# Minibinder replacements against a Parcubacteria nucleotidyltransferase domain protein

The target was a polymerase beta nucleotidyltransferase domain-containing protein from the Parcubacteria group, possibly represented here by a single domain.

Target sequence: MFMTETLKKIADTAKPILEKYGVSYAGVFGSHARGDARPDSDVDILVSLGKKPFSIWDFIGFKNELSDNLKKPVDLVSDKAINPYFRDYIFRDLKTIYGTR

Starting minibinder, 77 residues: MSVDERVRELIEKIENARSPSEESRNALELIEILGKEKVRELASEKASEIFYEEFGPEGWEKVLEALKEIGEKFLRR

Structure prediction before any mutation:
């Protein structure tokens, strides 16, 4: 599987944090997945959370830690929290950076 | 802009979100602005359960509903 250089950087930087929070999967969607991101574009990340309890406050801390380490705003979405209206939007361009779906 | 103006703006942006990122970003920002203590203080028992239980699809819709209620109570304080 081939990743762009930008996606590879995102994956490498995110990996320790994804492991710390125990996620089973992470993928990028939106402009970075399509390859049309601007330098200041948010990084849109879909995650599958692990088996551990995960409060909304833990989720906020996780998002903020990713953003701090990536040096970019991160928009984080849980696969358990997908509004059905947006499902196609996310999965159309989804590029895996960690784990399996 | 004032905190109250931002809270009002975020409620509107959540309701009118056109992408999952817009929905999530604005919801999480509103939660951060209101803070853990304010949410607990203003929330009904049911809303508190939703905010502190495991995150899930049915839970997310309930989180958004509760967040609107809490934000509106905050504006009426």
């Amino acid at each position: 599987m081939f990743m762009t250089e930008t996606l590879k950087k995102i994956a490498d930087t995110a990996k320790p944090i994804l492991e710390k929070y125990g996620v089973s999967y992470a993928g990028v969607f939106g402009s970075h997945a399509r390859g049309d991101a601007r330098p200041d574009s948010d990084v849109d990340i879909l995650v599958s959370l692990g088996k551990k309890p995960f409060s909304i406050w833990d989720f906020i801390g996780f998002k903020n830690e990713l953003s701090d380490n990536l040096k970019k705003p991160v928009d984080l979405v849980s696969d358990k929290a997908i509004n059905p209206y947006f499902r196609d939007y996310i999965f159309r361009d989804l590029k895996t950076i960690y784990g399996t779906r | 802009m004032s905190v109250d103006e931002r809270v009002r703006e975020l409620i509107e942006k959540i309701e009118n979100a056109r992408s999952p990122s817009e929905e999530s970003r604005n919801a999480l920002e509103l939660i951060e602005i209101l803070g853990k203590e304010k949410v607990r203080e203003l929330a009904s028992e049911k809303a508190s359960e939703i905010f502190y239980e495991e995150f899930g699809p049915e839970g997310w819709e309930k989180v958004l509903e509760a967040l609107k209620e809490i934000g509106e109570k905050f504006l009426r304080r």

The target site included a hydrophobic helical face (I56, W57, F59, I60), an acidic patch (D42, D44, D75) and a nonpolar cluster around F29, V77 and F86.

All structures were predicted, and every binding outcome was computed from their interfaces rather than measured. Each candidate was made from the incumbent, the best design so far, and compared with it. Replacements were carried forward only where stated.

## L28D + V39L

Binder L28, in helix 2, lay against target I56, F59, I60 and K63, while V39, in helix 3, touched target W57. The pair was predicted to weaken binding greatly, and no reliable pose emerged. Burying a carboxylate against a hydrophobic face was a likely cause, although this candidate did not separate the replacements.

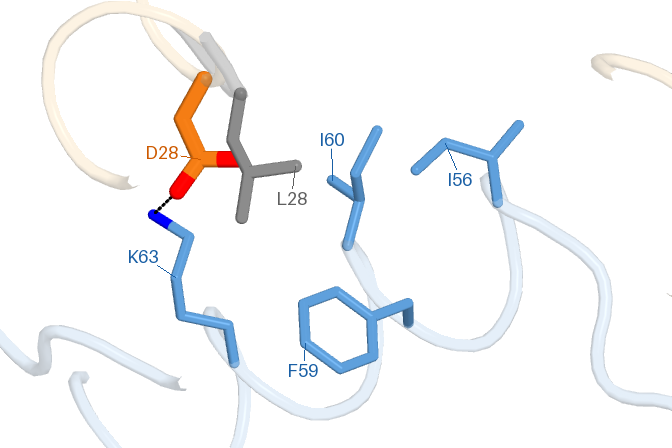
L28D beside target I56, F59, I60 and K63, with the old side chain gray, the new one orange and target residues blue. Only one of the repeated predictions is pictured each time, with dashes for its possible hydrogen bonds; the discussion ignores those that don't recur across predictions.

## F55Y

The binder's loop residue F55 rested on target L49, I56, F59 and S78. Adding a hydroxyl was predicted to be tolerated, and the incumbent stayed. Tyrosine made no consistent target contact, so the contacts did not explain the unchanged outcome.

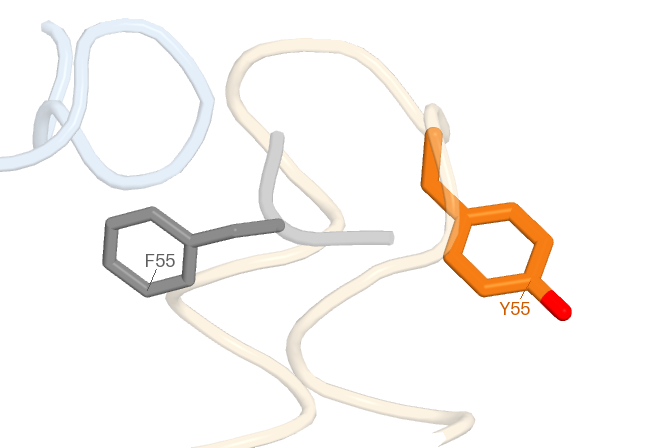
F55Y, with the old binder overlaid on the new pose and no target residue near enough to draw.

## S19I + G56Y

Both positions lay in binder loops, S19 against target Y89 and G56 just reaching target K80. This candidate was expected to be a much weaker binder. It could not be placed confidently. Added bulk or the loss of glycine's flexibility may have distorted the loops.

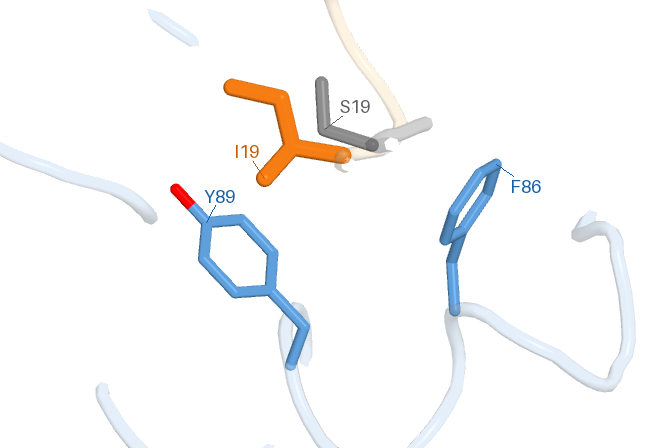
S19I with target F86 and Y89.

## K36W + F55M

Binder K36, in helix 3, leaned on target W57, and loop residue F55 met target L49, I56, F59 and S78. Together the replacements were predicted to be severely damaging, leaving no dependable pose. Tryptophan may have crowded W57, or methionine may have substituted poorly for a flat ring.

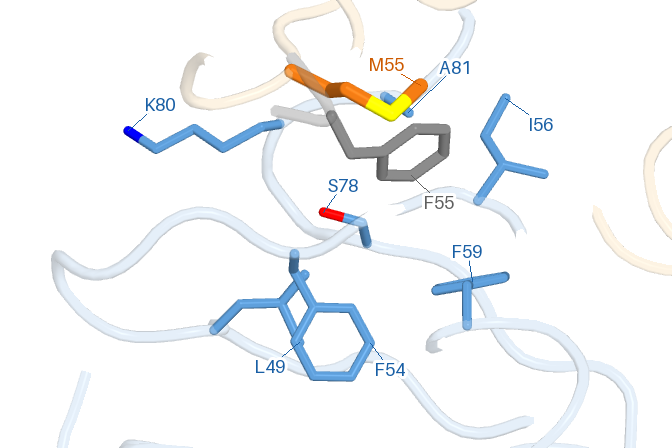
F55M with target L49, F54, I56, F59, S78, K80 and A81.

## E23S

In helix 2, binder E23 hydrogen-bonded to target N83 and contacted F86. Shortening it to serine was predicted to weaken binding sharply. No convincing complex formed in the model. Serine probably lacked the reach for those contacts, and it also supports helices less well than glutamate.

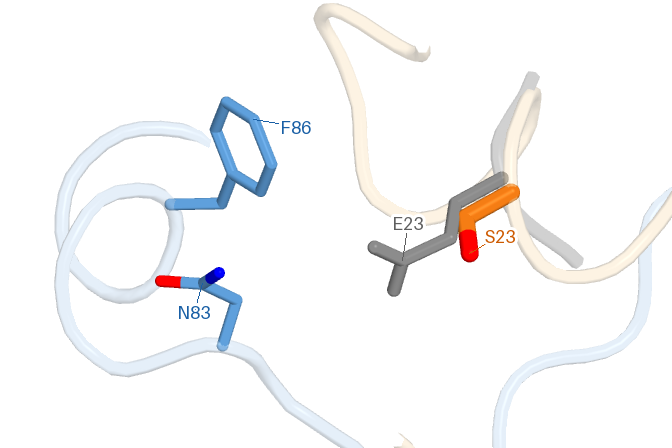
E23S with target N83 and F86.

## E53N + E54P

These binder loop glutamates only grazed the target, E53 at F54 and S55, and E54 at K51, K52 and F54. The candidate was expected to be a much stronger binder and became the incumbent, carrying both replacements forward.

Binder P54 settled against target S55 and I56, while N53 had no consistent partner. Binder F51 gained a backbone-to-backbone hydrogen bond with target I56, and binder P20 reached target V77. Binder E23 lost its bond to target N83, and binder F55 left target I56. Proline's rigid ring may have held the loop in a shape suited to backbone pairing, but neither replacement was tested alone.

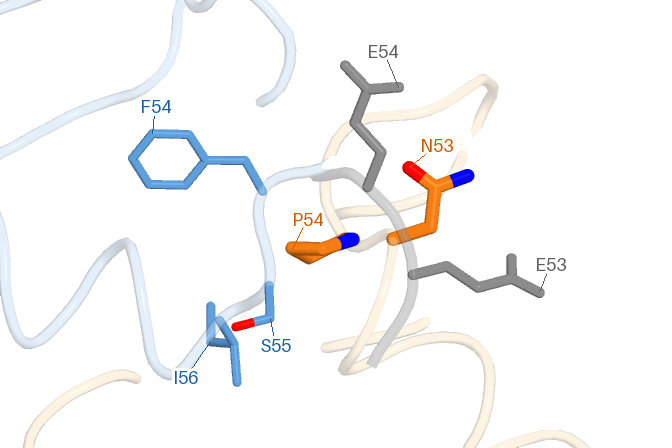
E53N + E54P with target F54, S55 and I56, the old binder overlaid on the new pose.

## L28K + F55Y

Binder L28 occupied the target's hydrophobic face, and F55 now contacted target L49, F59, S78, K80 and A81. Predicted binding weakened greatly, with no reliable pose. Lysine was the likelier culprit, bringing positive charge among nonpolar groups and near target K63. F55Y had been tolerated alone, though before the loop changed.

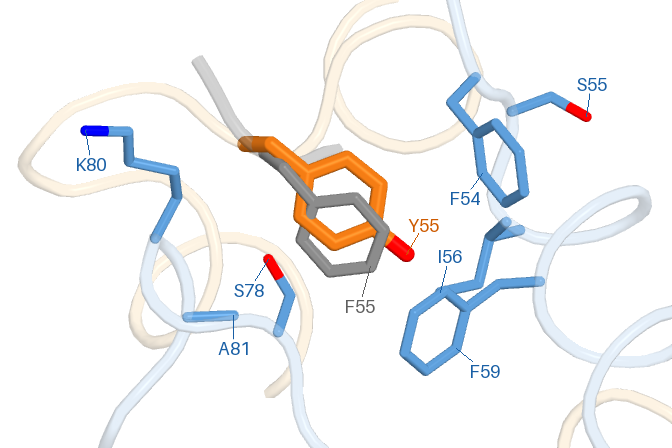
F55Y with target F54, S55, I56, F59, S78, K80 and A81.

## E23Q

In the incumbent, binder E23 only brushed target A81 and F86. Its neutral counterpart was predicted to be tolerated, without a gain. Glutamine rested against F86, suggesting that the charge was dispensable in this background when side-chain length was preserved.

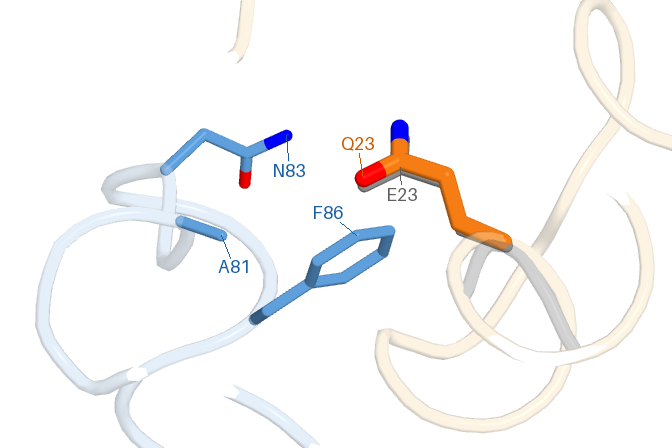
E23Q with target A81, N83 and F86.

## L28N + E32W

Binder L28 sat among target I56, F59, I60 and K63. One helical turn away, E32 touched target I60 and formed a salt bridge with K63. A far weaker binder was expected from this pair, and its placement was uncertain. A polar amide probably suited the hydrophobic face poorly, while tryptophan added bulk and could not form the salt bridge.

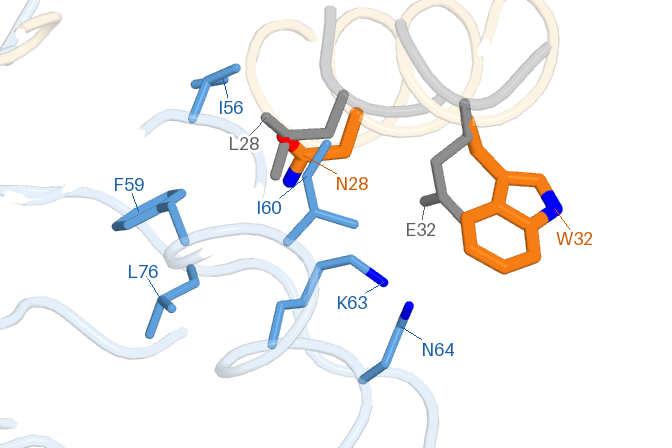
L28N + E32W with target I56, F59, I60, K63, N64 and L76.

## Y52N

Binder Y52, in helix 4, lay against target W57. Asparagine left predicted binding about the same. It merely skimmed target F54 and S55, so the tyrosine contact appeared dispensable, perhaps because binder I31 and K36 also covered W57.

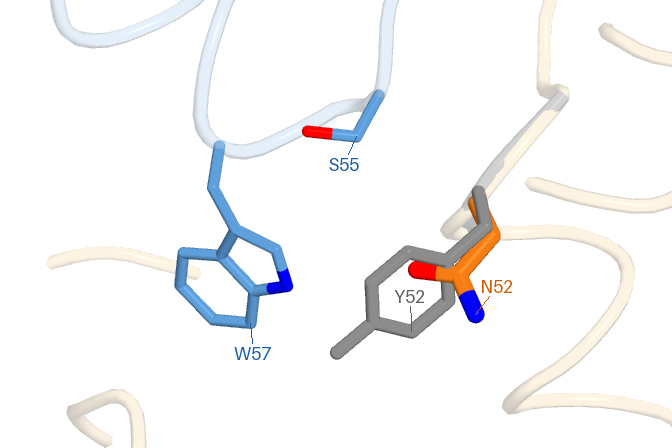
Y52N with target S55 and W57.

## S21M

Near the start of helix 2, binder S21 hydrogen-bonded to target D44 and touched D75. Methionine was predicted to weaken binding. It contacted target F29, D44, D75 and Y89, while binder P20 lost target V77. The wider contact apparently did not compensate for removing a small hydrogen-bond donor from the acidic patch.

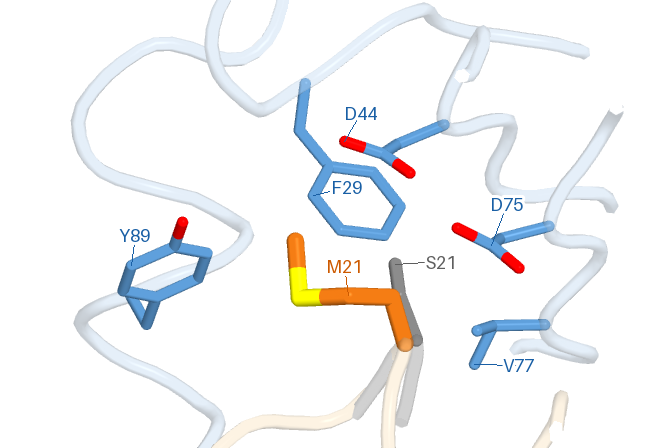
S21M with target F29, D44, D75, V77 and Y89.

## V39L

Binder V39, in helix 3, made only glancing contact with target W57. The replacement was predicted to be tolerated. Leucine remained equally peripheral, and binder E32 lost its salt bridge to target K63 at no evident cost. This pointed to L28D as the main problem in the earlier pair, although the background differed.

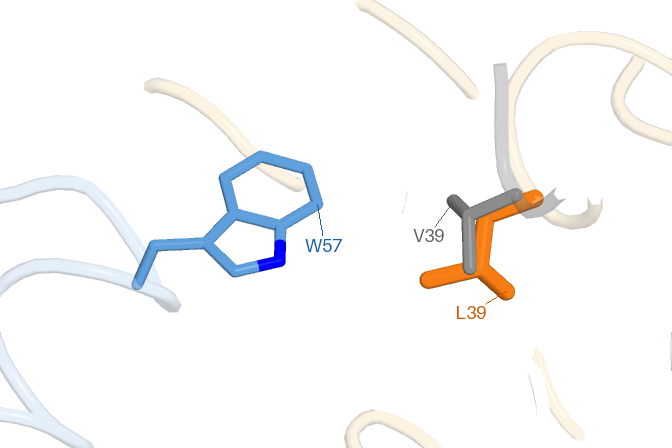
V39L with target W57.

## E23D + F55L

Binder E23 lightly touched target A81 and F86, while F55 nestled among target L49, F59, S78, K80 and A81. Though chemically conservative, the pair was predicted to be highly damaging. No trustworthy pose remained. Aspartate is shorter and less helix-friendly than glutamate, and leucine lacks a broad ring; either difference could have been responsible.

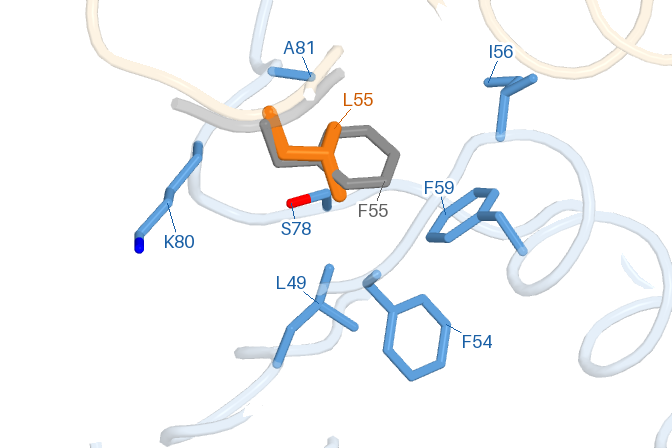
F55L with target L49, F54, I56, F59, S78, K80 and A81.

## F55W

This replacement enlarged the binder ring that met target L49, F59, S78, K80 and A81. The candidate was expected to bind about as well as the incumbent and was not retained.

Tryptophan contacted target L49, F54, I56, F59, S78 and K80. Both it and binder N53 hydrogen-bonded to the backbone of target F54, and N53 also touched target P53. Losses may have offset these gains, as binder P54 left target I56 and binder E32 lost its salt bridge.

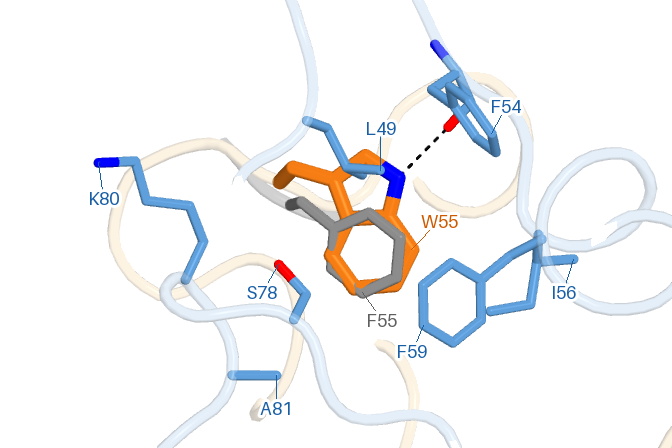
F55W with target L49, F54, I56, F59, S78, K80 and A81.

## R18M + P20Y

Binder loop residue R18 grazed target F86, and P20, at the start of helix 2, fitted against target F29, V77, F86, Y89 and I90. The combination was predicted to weaken binding substantially.

Methionine stayed marginal, and tyrosine kept only target F29 and F86. Binder S21 lost its hydrogen bond to target D44, and binder R25 its packing against target D75. The large ring plausibly pushed the helix end away, though its effect was not isolated.

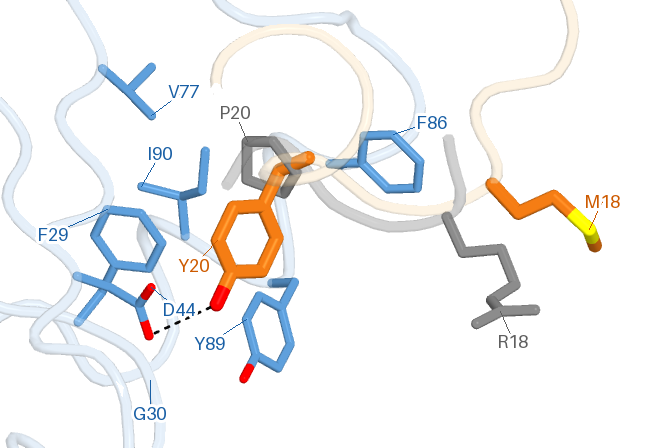
R18M + P20Y with target F29, G30, D44, V77, F86, Y89 and I90.

## L28F

Binder L28 presented a branched aliphatic side chain to target I56, F59, I60 and K63. With phenylalanine there, the design was expected to be a much weaker binder. The ring kept the same partners, while binder E32 lost its salt bridge to K63. That loss had been tolerated elsewhere, so the contacts did not explain the drop. Shape probably mattered here alongside hydrophobicity.

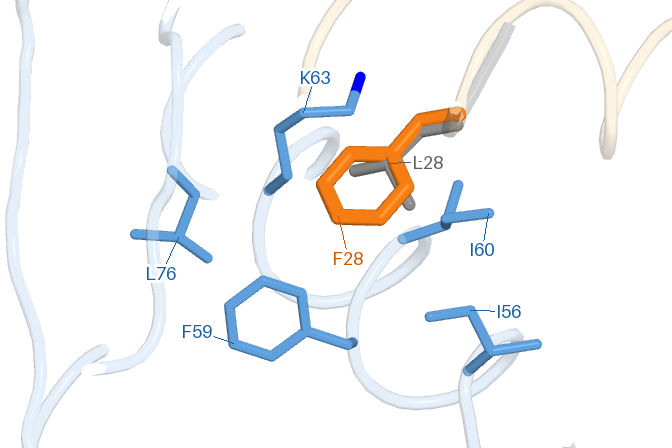
L28F with target I56, F59, I60, K63 and L76.

## P20A

The ring of binder P20 contacted target F29, V77, F86, Y89 and I90. Alanine was predicted to be advantageous and joined E53N + E54P in the incumbent. It touched only V77 and F86, so added contact could not explain the gain. A smaller residue may have let the helix end seat more comfortably.

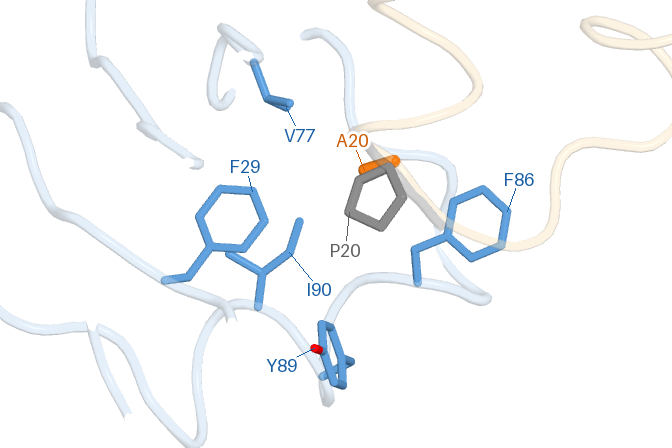
P20A with target F29, V77, F86, Y89 and I90.

## R18V

Binder R18 sat in a loop at the interface edge, scarcely reaching target F86. Predicted binding was essentially unchanged by the replacement. Valine likewise only brushed F86, suggesting that this side chain contributed little.

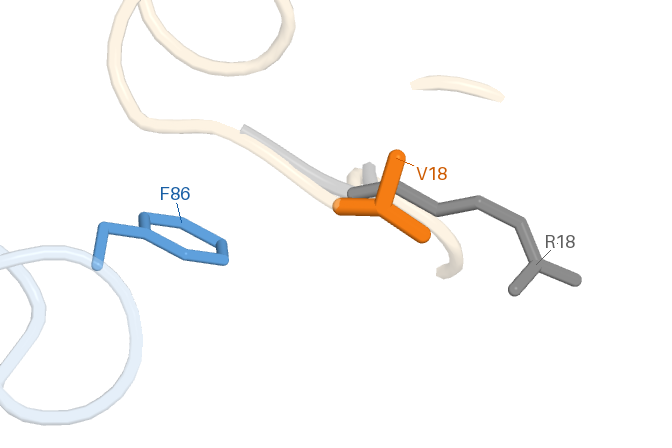
R18V with target F86.

## E23I + R25E

On helix 2, binder E23 lay loosely against target A81, N83 and F86, while R25 formed salt bridges with target D42 and D75. These replacements were predicted to be very damaging, and no reliable pose was found. Reversing the charge opposite the acidic patch probably turned attraction into repulsion, though E23I may also have contributed.

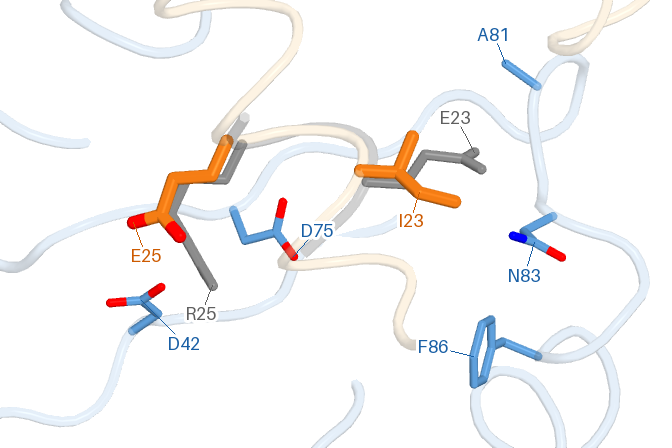
E23I + R25E with target D42, D75, A81, N83 and F86.

## E53N + E54P + P20A

The best design overall carried these three replacements and was expected to be a much stronger binder than the start, with a confidently predicted interface.

Final sequence: MSVDERVRELIEKIENARSASEESRNALELIEILGKEKVRELASEKASEIFYNPFGPEGWEKVLEALKEIGEKFLRR

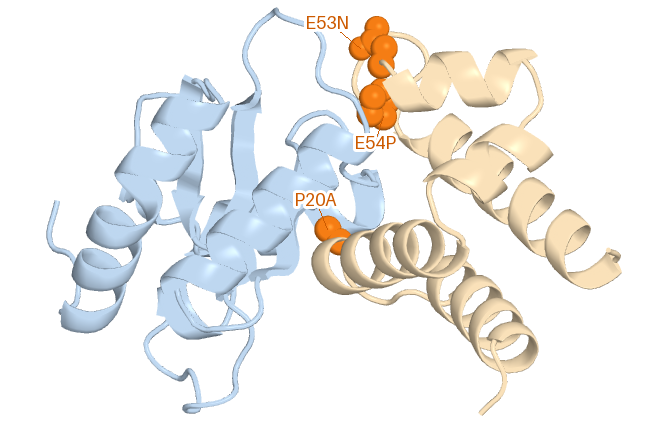
The final complex, with the target pale blue, the binder pale orange and side chains differing from the start as orange spheres.

## What the target wanted from a binder

The predictions favored a binder whose helix 2 matched each part of the site. Small A20 sat against target V77 and F86. Binder S21 and R25 offered a hydroxyl and a positive charge to the acidic patch, and S24 hydrogen-bonded to the backbone of target L76. Binder L28 and I31 covered the hydrophobic face, with leucine preferred over every alternative tried at 28.

Around the loop after helix 4, the predictions favored binder N53 with P54, backbone pairing between binder F51 and target I56, and an aromatic residue at binder 55, either phenylalanine or tryptophan. Binder positions 18, 39 and 52 accepted the single replacements tried, and 23 accepted glutamate or glutamine.

Binder changes to avoid were phenylalanine at 28, methionine at 21 and, at least in the starting background, serine at 23. Paired replacements also argued, less directly, against polar or charged residues at 28, bulk at 20, negative charge at 25 and nonaromatic residues at 55.